Biochemist: The target is the superoxide reductase-like domain of desulfoferrodoxin from Eubacteriales: MKRVKFYVCPDCGNILTATGGGELHCCGRKLEPLEARPADEDHAMTVQEIEEDWYITFPHPMRKEHFIRFAAYAATDRVLLVRLYPEQGSELRIPQLRGGGKLYLCCSRDGLFEIKL

The starting binder is a nanobody, numbered sequentially along its chain: EVQLVESGGGLVQPGGSLRLSCAASGRSISDYTMAWFRQAPGQEREFVAGIIRSNGDTLYADSVRGRFTNSRDNSKNTLYLQMNSLRAEDTAVYYCAATTLVAISIPGRPSLYDYWGQGTLVTVSS

A model of the two together, with the target as the first chain:
């Protein structure tokens, strides 16, 4: 699969994914794809295996003014998008997918971060 | 329960090389994210190198990148640290560590690792 792109509309918060190079618009504006960076100390991720799932923890704030907006798990033939909300736990549990892949966290302030699985 | 035993430490001149071994028993090292840490006198334990369980990627502290090579041999259940171009500041007790975590974005926190060896001393001196 070509690299999956992620977008967040600054006007309405819409979260979009794309597999192609076309232009995307939301709320009357052209969106630019988020540039993923390697996870840093403030956006750390740890992944634990629980049964047939990945259990991810990230010791990042989850306050209204600073939280992880979404997580994504992009594997060979699919993308799992998980929307996250302020005041929930800094954790999520997702199914394991074949072929490795990448995990993404999108911070409301600092953008998109990735870790290779 | 995995048990880890380091070996290969010793006295070496600056610019020299050493290879450390971490022999594991009880469980396969392929079940773990593995790392090397080191501790100089009066200092906290410092991350040196790691190998991520999920994908086998190797990670290095900036201070050793390009000089040290972390690798594993699953058939011998052993983790290796090849140390080249050694410097006096590499003098430390080197520890092998393991965790069942599948992937870690920031591997340098000792609290993430549940299993530790006893350490092997490396001294770099004229």
């Amino acid at each position: 699969m070509k690299r999956v792109k992620f977008y967040v509309c600054p006007d309405c918060g819409n979260i979009l994914t794309a597999t192609g190079g076309g232009e995307l618009h939301c709320c009357g504006r052209k969106l630019e794809p988020l540039e993923a960076r390697p996870a840093d100390e403030d956006h750390a991720m740890t992944v634990q295996e629980i049964e047939e799932d990945w259990y991810i923890t990230f010791p990042h704030p989850m306050r209204k003014e600073h939280f992880i907006r979404f997580a994504a798990y992009a594997a060979t033939d699919r993308v799992l998008l998980v929307r996250l909300y302020p005041e929930q736990g800094s954790e999520l549990r997702i199914p394991q997918l074949r072929g490795g892949g990448k995990l993404y966290l999108c911070c409301s302030r600092d953008g998109l971060f990735e870790i290779k699985l | 329960e995995v048990q880890l035993v380091e070996s290969g430490g010793g006295l070496v001149q600056p610019g020299g090389s050493l290879r450390l071994s971490c022999a594991a028993s009880g469980r396969s090292i392929s079940d773990y994210t593995m790392a090397w840490f080191r501790q100089a006198p009066g200092q906290e334990r410092e991350f040196v190198a790691g190998i991520i369980r999920s994908n086998g990627d190797t990670l290095y502290a900036d201070s050793v990148r390009g000089r040290f090579t972390n690798s594993r041999d699953n058939s011998k259940n052993t983790l290796y640290l090849q140390m080249n171009s050694l410097r006096a500041e590499d003098t430390a007790v080197y520890y092998c560590a393991a965790t069942t975590l599948v992937a870690i974005s920031i591997p340098g926190r000792p609290s993430l690792y549940d299993y530790w060896g006893q350490g092997t001393l490396v001294t770099v001196s004229s």

All structures and binding effects here are computed rather than measured.

Does the S105R variant of the binder bind more tightly than the starting design?

Structural biologist: No, predicted binding is far weaker. S105, in CDR3, hydrogen-bonds to the backbone of target M45 through both its main chain and its hydroxyl, and rests against target I115. With arginine, no reliable binding pose emerges, perhaps because such a long side chain cannot fit so close to the target strand.

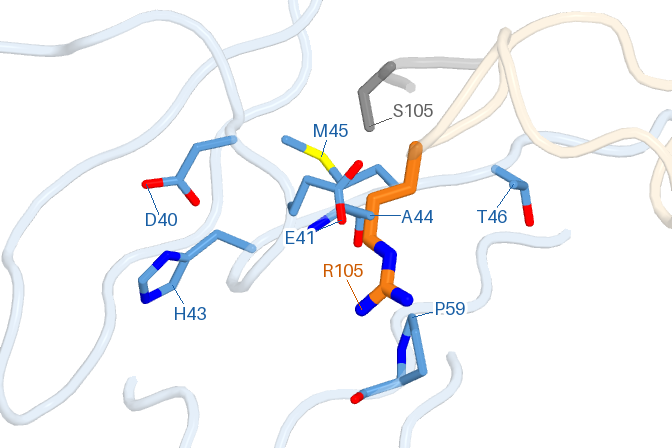
S105R laid onto the earlier pose near target A44, M45 and T46, with the old side chain gray, the new one orange and target residues blue. Each close-up shows one of several predicted models, with close polar atoms joined by dashes; a bond that most other predictions lack is treated as absent in the text.

Biochemist: Suppose L101F/S105Y is introduced. What happens to binding?

Structural biologist: It is predicted to weaken sharply. L101, also in CDR3, lies against target T46 and Q48, while S105 bonds to target M45. With both made aromatic, the binder cannot be placed with confidence, and either mutation could be responsible.

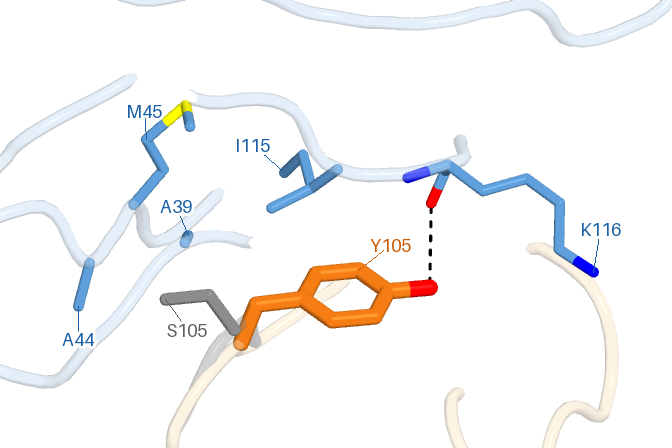
S105Y near target A44, M45 and I115.

Biochemist: Does D57Y/S105A lose affinity for the target?

Structural biologist: Yes, much of the predicted affinity is lost, and the pose is uncertain. Tyrosine removes the charge that lets CDR2 residue D57 form a salt bridge with target K116, and alanine removes the hydroxyl that bonds to target M45. Their separate costs are unknown, and the starting sequence remains the working design.

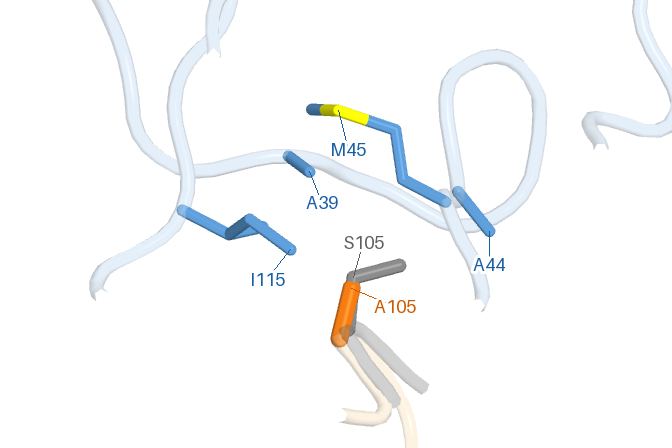
S105A beside target A44, M45 and I115.

Biochemist: Does S54R bind more tightly than the working design?

Structural biologist: Yes, it is predicted to bind more tightly. Serine at this CDR2 position touches only target L117. Arginine keeps that contact, reaches target W54 and hydrogen-bonds to the backbone of target G99. The extra reach seems to outweigh losses nearby: binder N55 gives up its bond to target K116 and its contact with L117, and binder D57 no longer nestles against K116. S54R is carried forward.

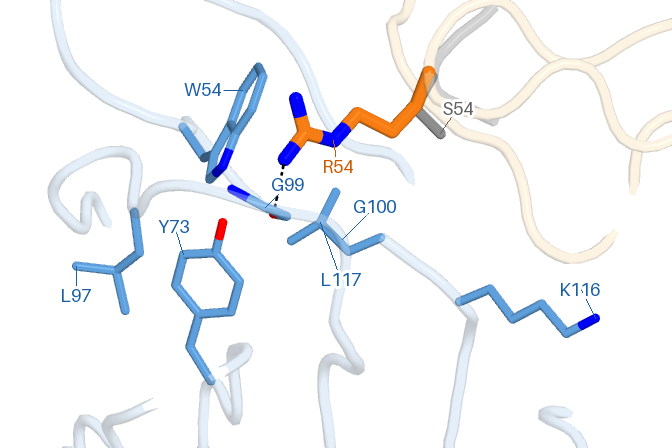
S54R among target W54, G99 and L117.

Biochemist: What happens if L101S is introduced?

Structural biologist: Binding is expected to weaken. Leucine covers target T46 and Q48, whereas serine only grazes that stretch of strand. It is probably too small to bury the same surface.

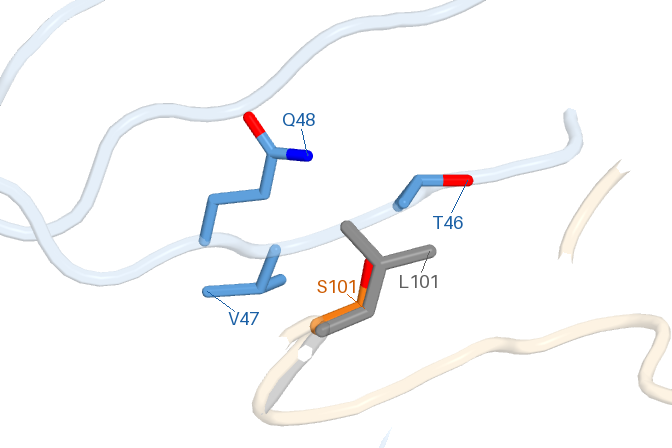
L101S opposite target T46, V47 and Q48.

Biochemist: Does the I104Y/I106K candidate lose affinity?

Structural biologist: Yes, the predicted loss is large. In CDR3, I104 only brushes the target, and tyrosine gains a firmer contact with target T46. I106 lies against target D40 and E41, but lysine keeps only E41 and forms no salt bridge, despite the acidic neighbours. These modest changes do not fully explain the drop.

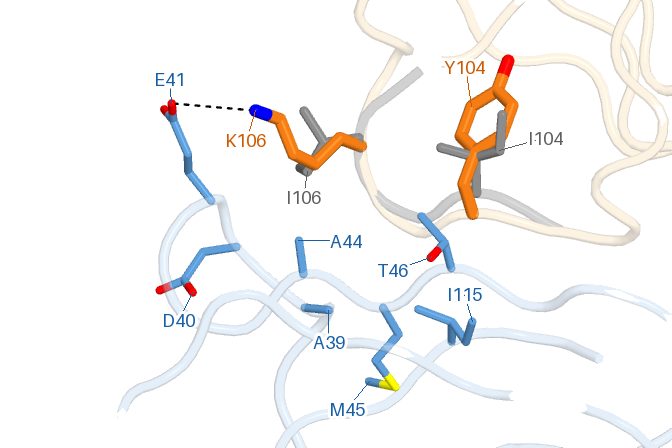
I104Y/I106K with target D40, E41 and T46.

Biochemist: Does L101W tighten binding?

Structural biologist: No, modelled binding is far weaker. Leucine fits over target T46 and Q48, but tryptophan yields no dependable pose. Its double ring may be too bulky or the wrong shape for that spot.

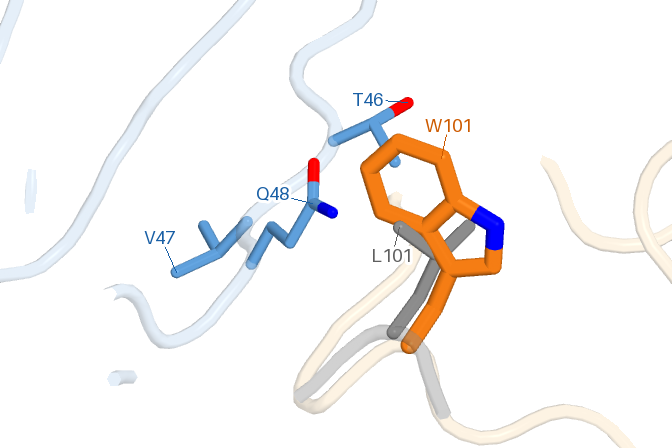
L101W beside target T46, V47 and Q48.

Biochemist: Suppose the binder carries R53Q/N55E. How does it fare?

Structural biologist: Its predicted binding falls steeply. In CDR2, R53 forms a salt bridge with target E49, while the neutral glutamine lies against target K116 instead. Glutamate at 55 loses even the faint contact asparagine has with K116. Binder R54 also lets go of target W54, G99 and L117, suggesting a wider disturbance of the loop.

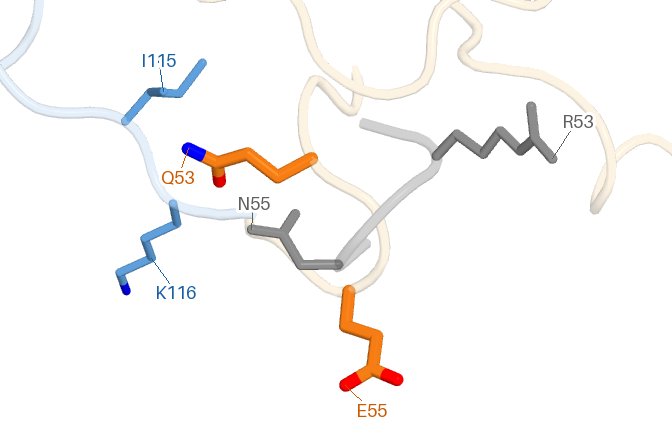
R53Q/N55E near target I115 and K116, with the old binder laid onto the new pose.

Biochemist: Does I106H/R109V lose affinity?

Structural biologist: No, it gains predicted affinity. Histidine keeps isoleucine's contacts with target D40 and E41 and adds a hydrogen bond to the E41 backbone, which a hydrocarbon side chain cannot make. CDR3 residue R109, paired with E41 in the starting design, has no stable contact by now, and neither does valine. Binder L112 also settles against target T46. The new bond may help, but neither mutation is tested alone, and both join the working design.

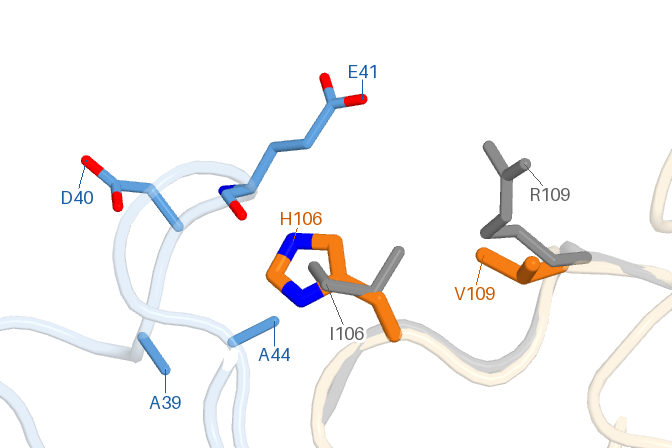
I106H/R109V with target D40, E41 and A44.

Biochemist: Does S105K/L112N bind more tightly than that?

Structural biologist: No, computed binding is much weaker, with no trustworthy pose. The mutations remove the serine hydroxyl that bonds to target M45 and the CDR3 leucine that rests on target T46. The result resembles S105R, though L112N may contribute.

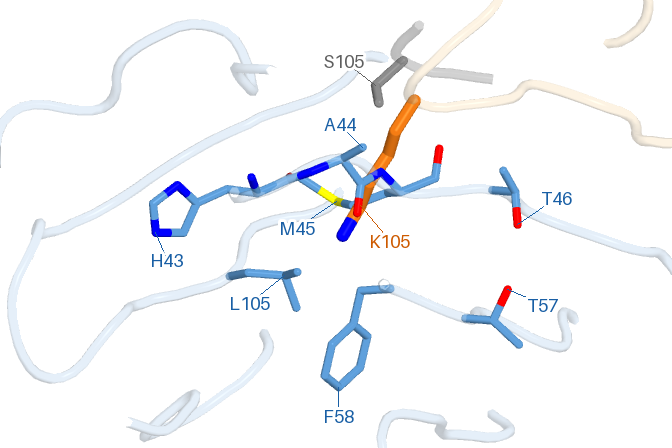
S105K laid onto the earlier pose near target A44, M45 and T46.

Biochemist: What would R53H/I104M/L112Q do to binding?

Structural biologist: The prediction is that it weakens. M104 gains contact with target T46 and binder H106 with target A44, but Q112 only skims T46. H53 loses the salt bridge to target E49, and binder V102 loses touch with E49 too. The added contacts apparently fail to cover those losses.

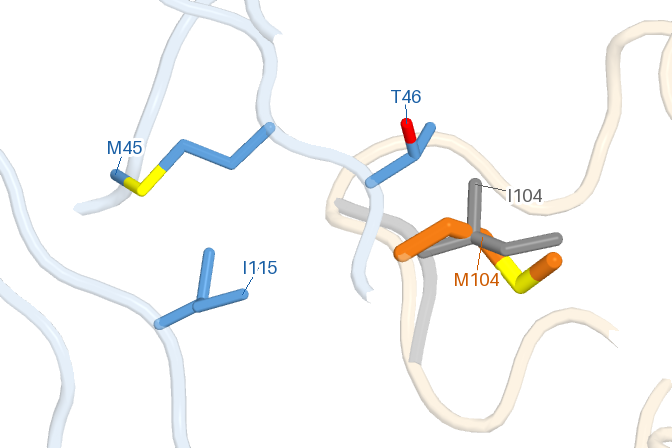
I104M near target M45, T46 and I115.

Biochemist: Does H106N/V109R/P110L cost affinity?

Structural biologist: Yes, predicted affinity drops. Asparagine hydrogen-bonds to target E41 but lacks the ring that histidine lays against target D40 and E41, a plausible cost. CDR3 positions 109 and 110 have no lasting target contact before or after, although replacing proline could alter the loop's shape. Binder I104 gains contact with target T46, apparently not enough to compensate.

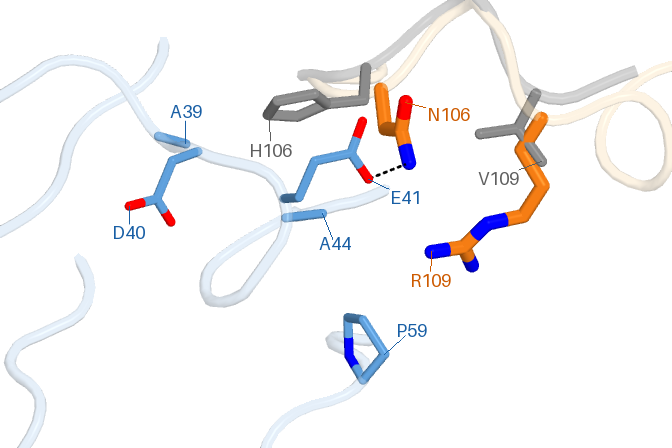
H106N/V109R with target D40, E41 and A44.

Biochemist: Is D57T/L112A a tighter binder than the working design?

Structural biologist: No, it is predicted to be far weaker. Uncharged threonine loses the salt bridge and hardly reaches target K116, while the short alanine loses leucine's contact with target T46. Binder I104 again meets T46, but the candidate has given up a contact in each of two loops.

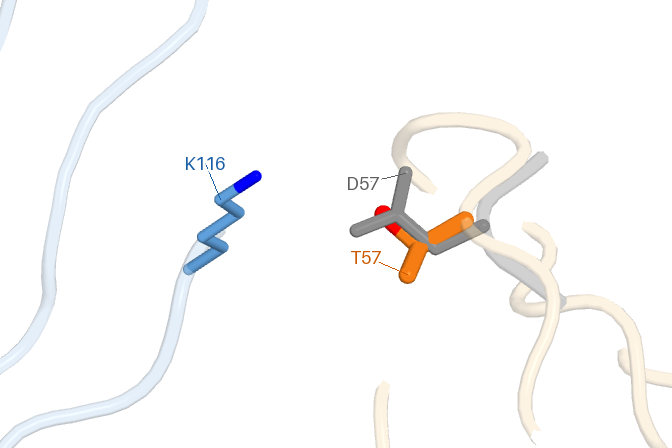
D57T beside target K116.

Biochemist: Suppose V102L/A103D/L112N goes in. What follows?

Structural biologist: Predicted binding weakens greatly, and no convincing pose remains. CDR3 residues V102 and A103 both form main-chain hydrogen bonds with target V47, as neighbouring strands do, and V102 also contacts target Q48, E49 and W54. A larger side chain at 102 or a charge against the hydrophobic V47 could upset this pairing. Replacing L112, which rests on target T46, may add to the damage.

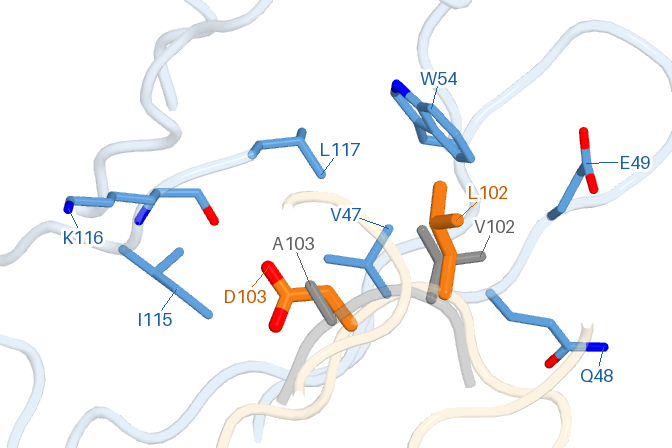
V102L/A103D laid onto the earlier pose near target V47, Q48, E49 and W54.

Biochemist: Does N55D/L101Y/A103V lose affinity?

Structural biologist: No, modelled affinity rises. Aspartate at 55 turns a glancing contact with target K116 into a salt bridge. Y101 lies on target Q48, without leucine's contact with T46, and the still hydrophobic V103 preserves both the backbone bond and the packing with target V47. Binder R54 now bonds to the backbone of target L117 and binder H106 reaches target A44, though V102 packs less against V47. No one mutation can take the credit, and all three are kept.

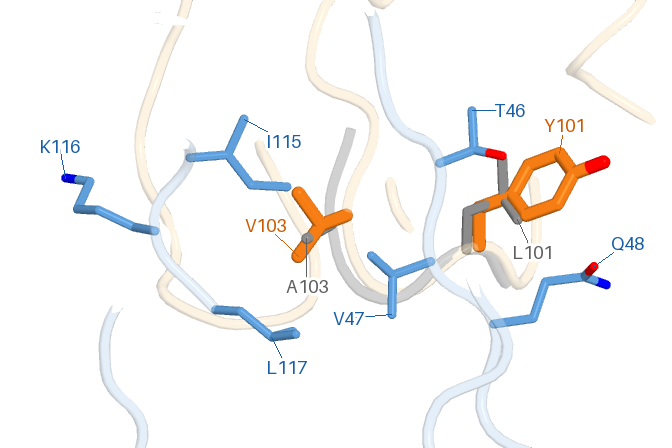
L101Y/A103V along target T46, V47 and Q48.

Biochemist: Does D57Q/I104L/S105L bind more tightly than the new working design?

Structural biologist: No, binding is predicted to be far weaker, and the pose is unresolved. I104 has only light contact with target M45 and T46, so the likelier causes are the loss of the charge facing target K116 and of the hydroxyl bonding to M45.

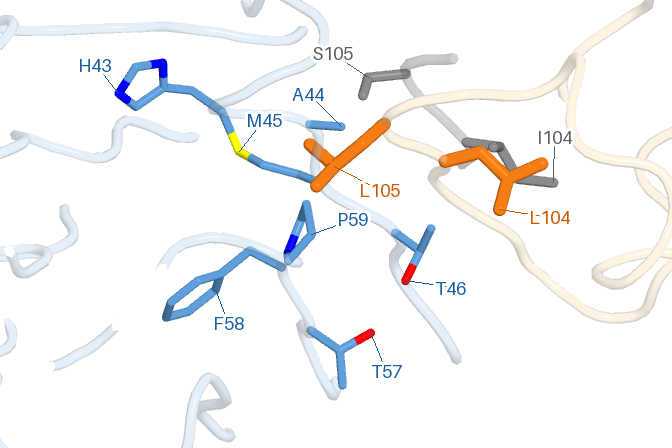
I104L/S105L laid onto the earlier pose near target A44, M45 and T46.

Biochemist: What happens with H106N alone?

Structural biologist: Binding is expected to weaken sharply. Histidine spans target D40, E41 and A44, whereas asparagine just brushes the last two. Farther away, binder R54 loses its bond to target L117, D55 its salt bridge to target K116, and V102 its contact with target E49. This single mutation suggests that histidine helps seat the whole binder.

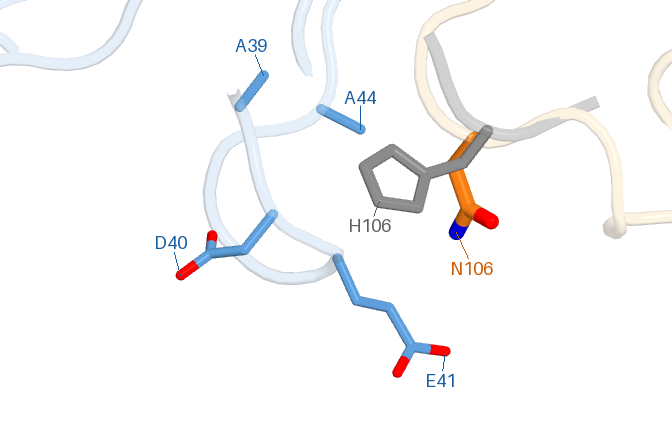
H106N beside target D40, E41 and A44.

Biochemist: Does R54M/H106F lose affinity?

Structural biologist: Yes, the computed loss is large. Methionine lies against target W54 and L117 but cannot donate arginine's hydrogen bond, and phenylalanine contacts only target E41. Binder D55 again loses its salt bridge to target K116, and V102 its contact with target E49. Nonpolar bulk seems insufficient at one or both positions.

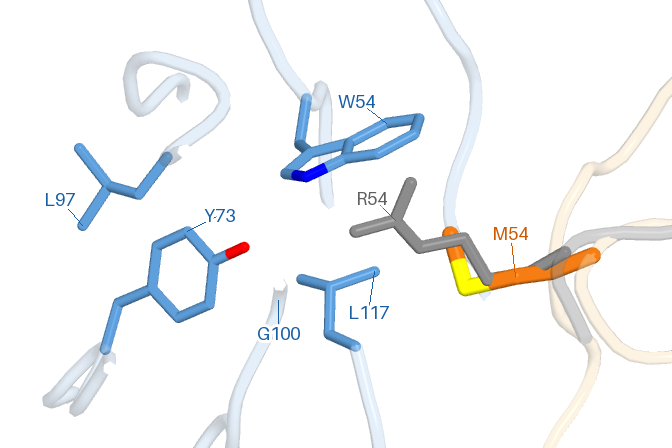
R54M among target W54, L97 and L117.

Biochemist: Which design is best overall, and what does this target want from a binder?

Structural biologist: The best carries S54R/N55D/L101Y/A103V/I106H/R109V and is predicted to bind far better than the start, with a confidently modelled interface: EVQLVESGGGLVQPGGSLRLSCAASGRSISDYTMAWFRQAPGQEREFVAGIIRRDGDTLYADSVRGRFTNSRDNSKNTLYLQMNSLRAEDTAVYYCAATTYVVISHPGVPSLYDYWGQGTLVTVSS

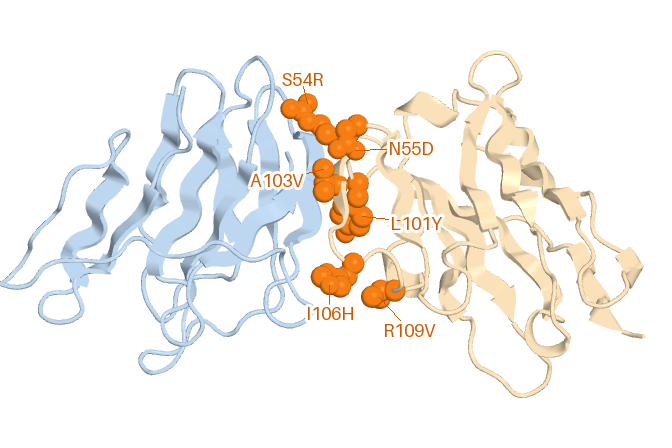
The final complex, with the target pale blue, the binder pale orange and side chains that differ from the start as orange spheres.

Structural biologist: The predictions favor a CDR3 that pairs with the target's strand, backbone to backbone, through V102 and V103 at target V47 and S105 at target M45. Compact hydrophobic side chains suit 102 and 103. Serine is favored at 105, since every candidate replacing it loses a reliable pose, although only arginine is tried alone. Position 101 accommodates leucine or, in the final combination, tyrosine against target Q48. Histidine at 106 offers a polar ring to target D40, E41 and A44.

In CDR2, they favor complementary charges, with R53 facing target E49 and aspartates at 55 and 57 facing target K116. Arginine at 54 adds the length to reach target W54 and a hydrogen bond to the target backbone.

They argue against serine or tryptophan at 101, asparagine at 106 and replacing S105. On the less direct evidence of combined mutations, they also discourage removing the salt bridges, putting a charge at 103, using lysine or phenylalanine at 106, and making L112 small or polar.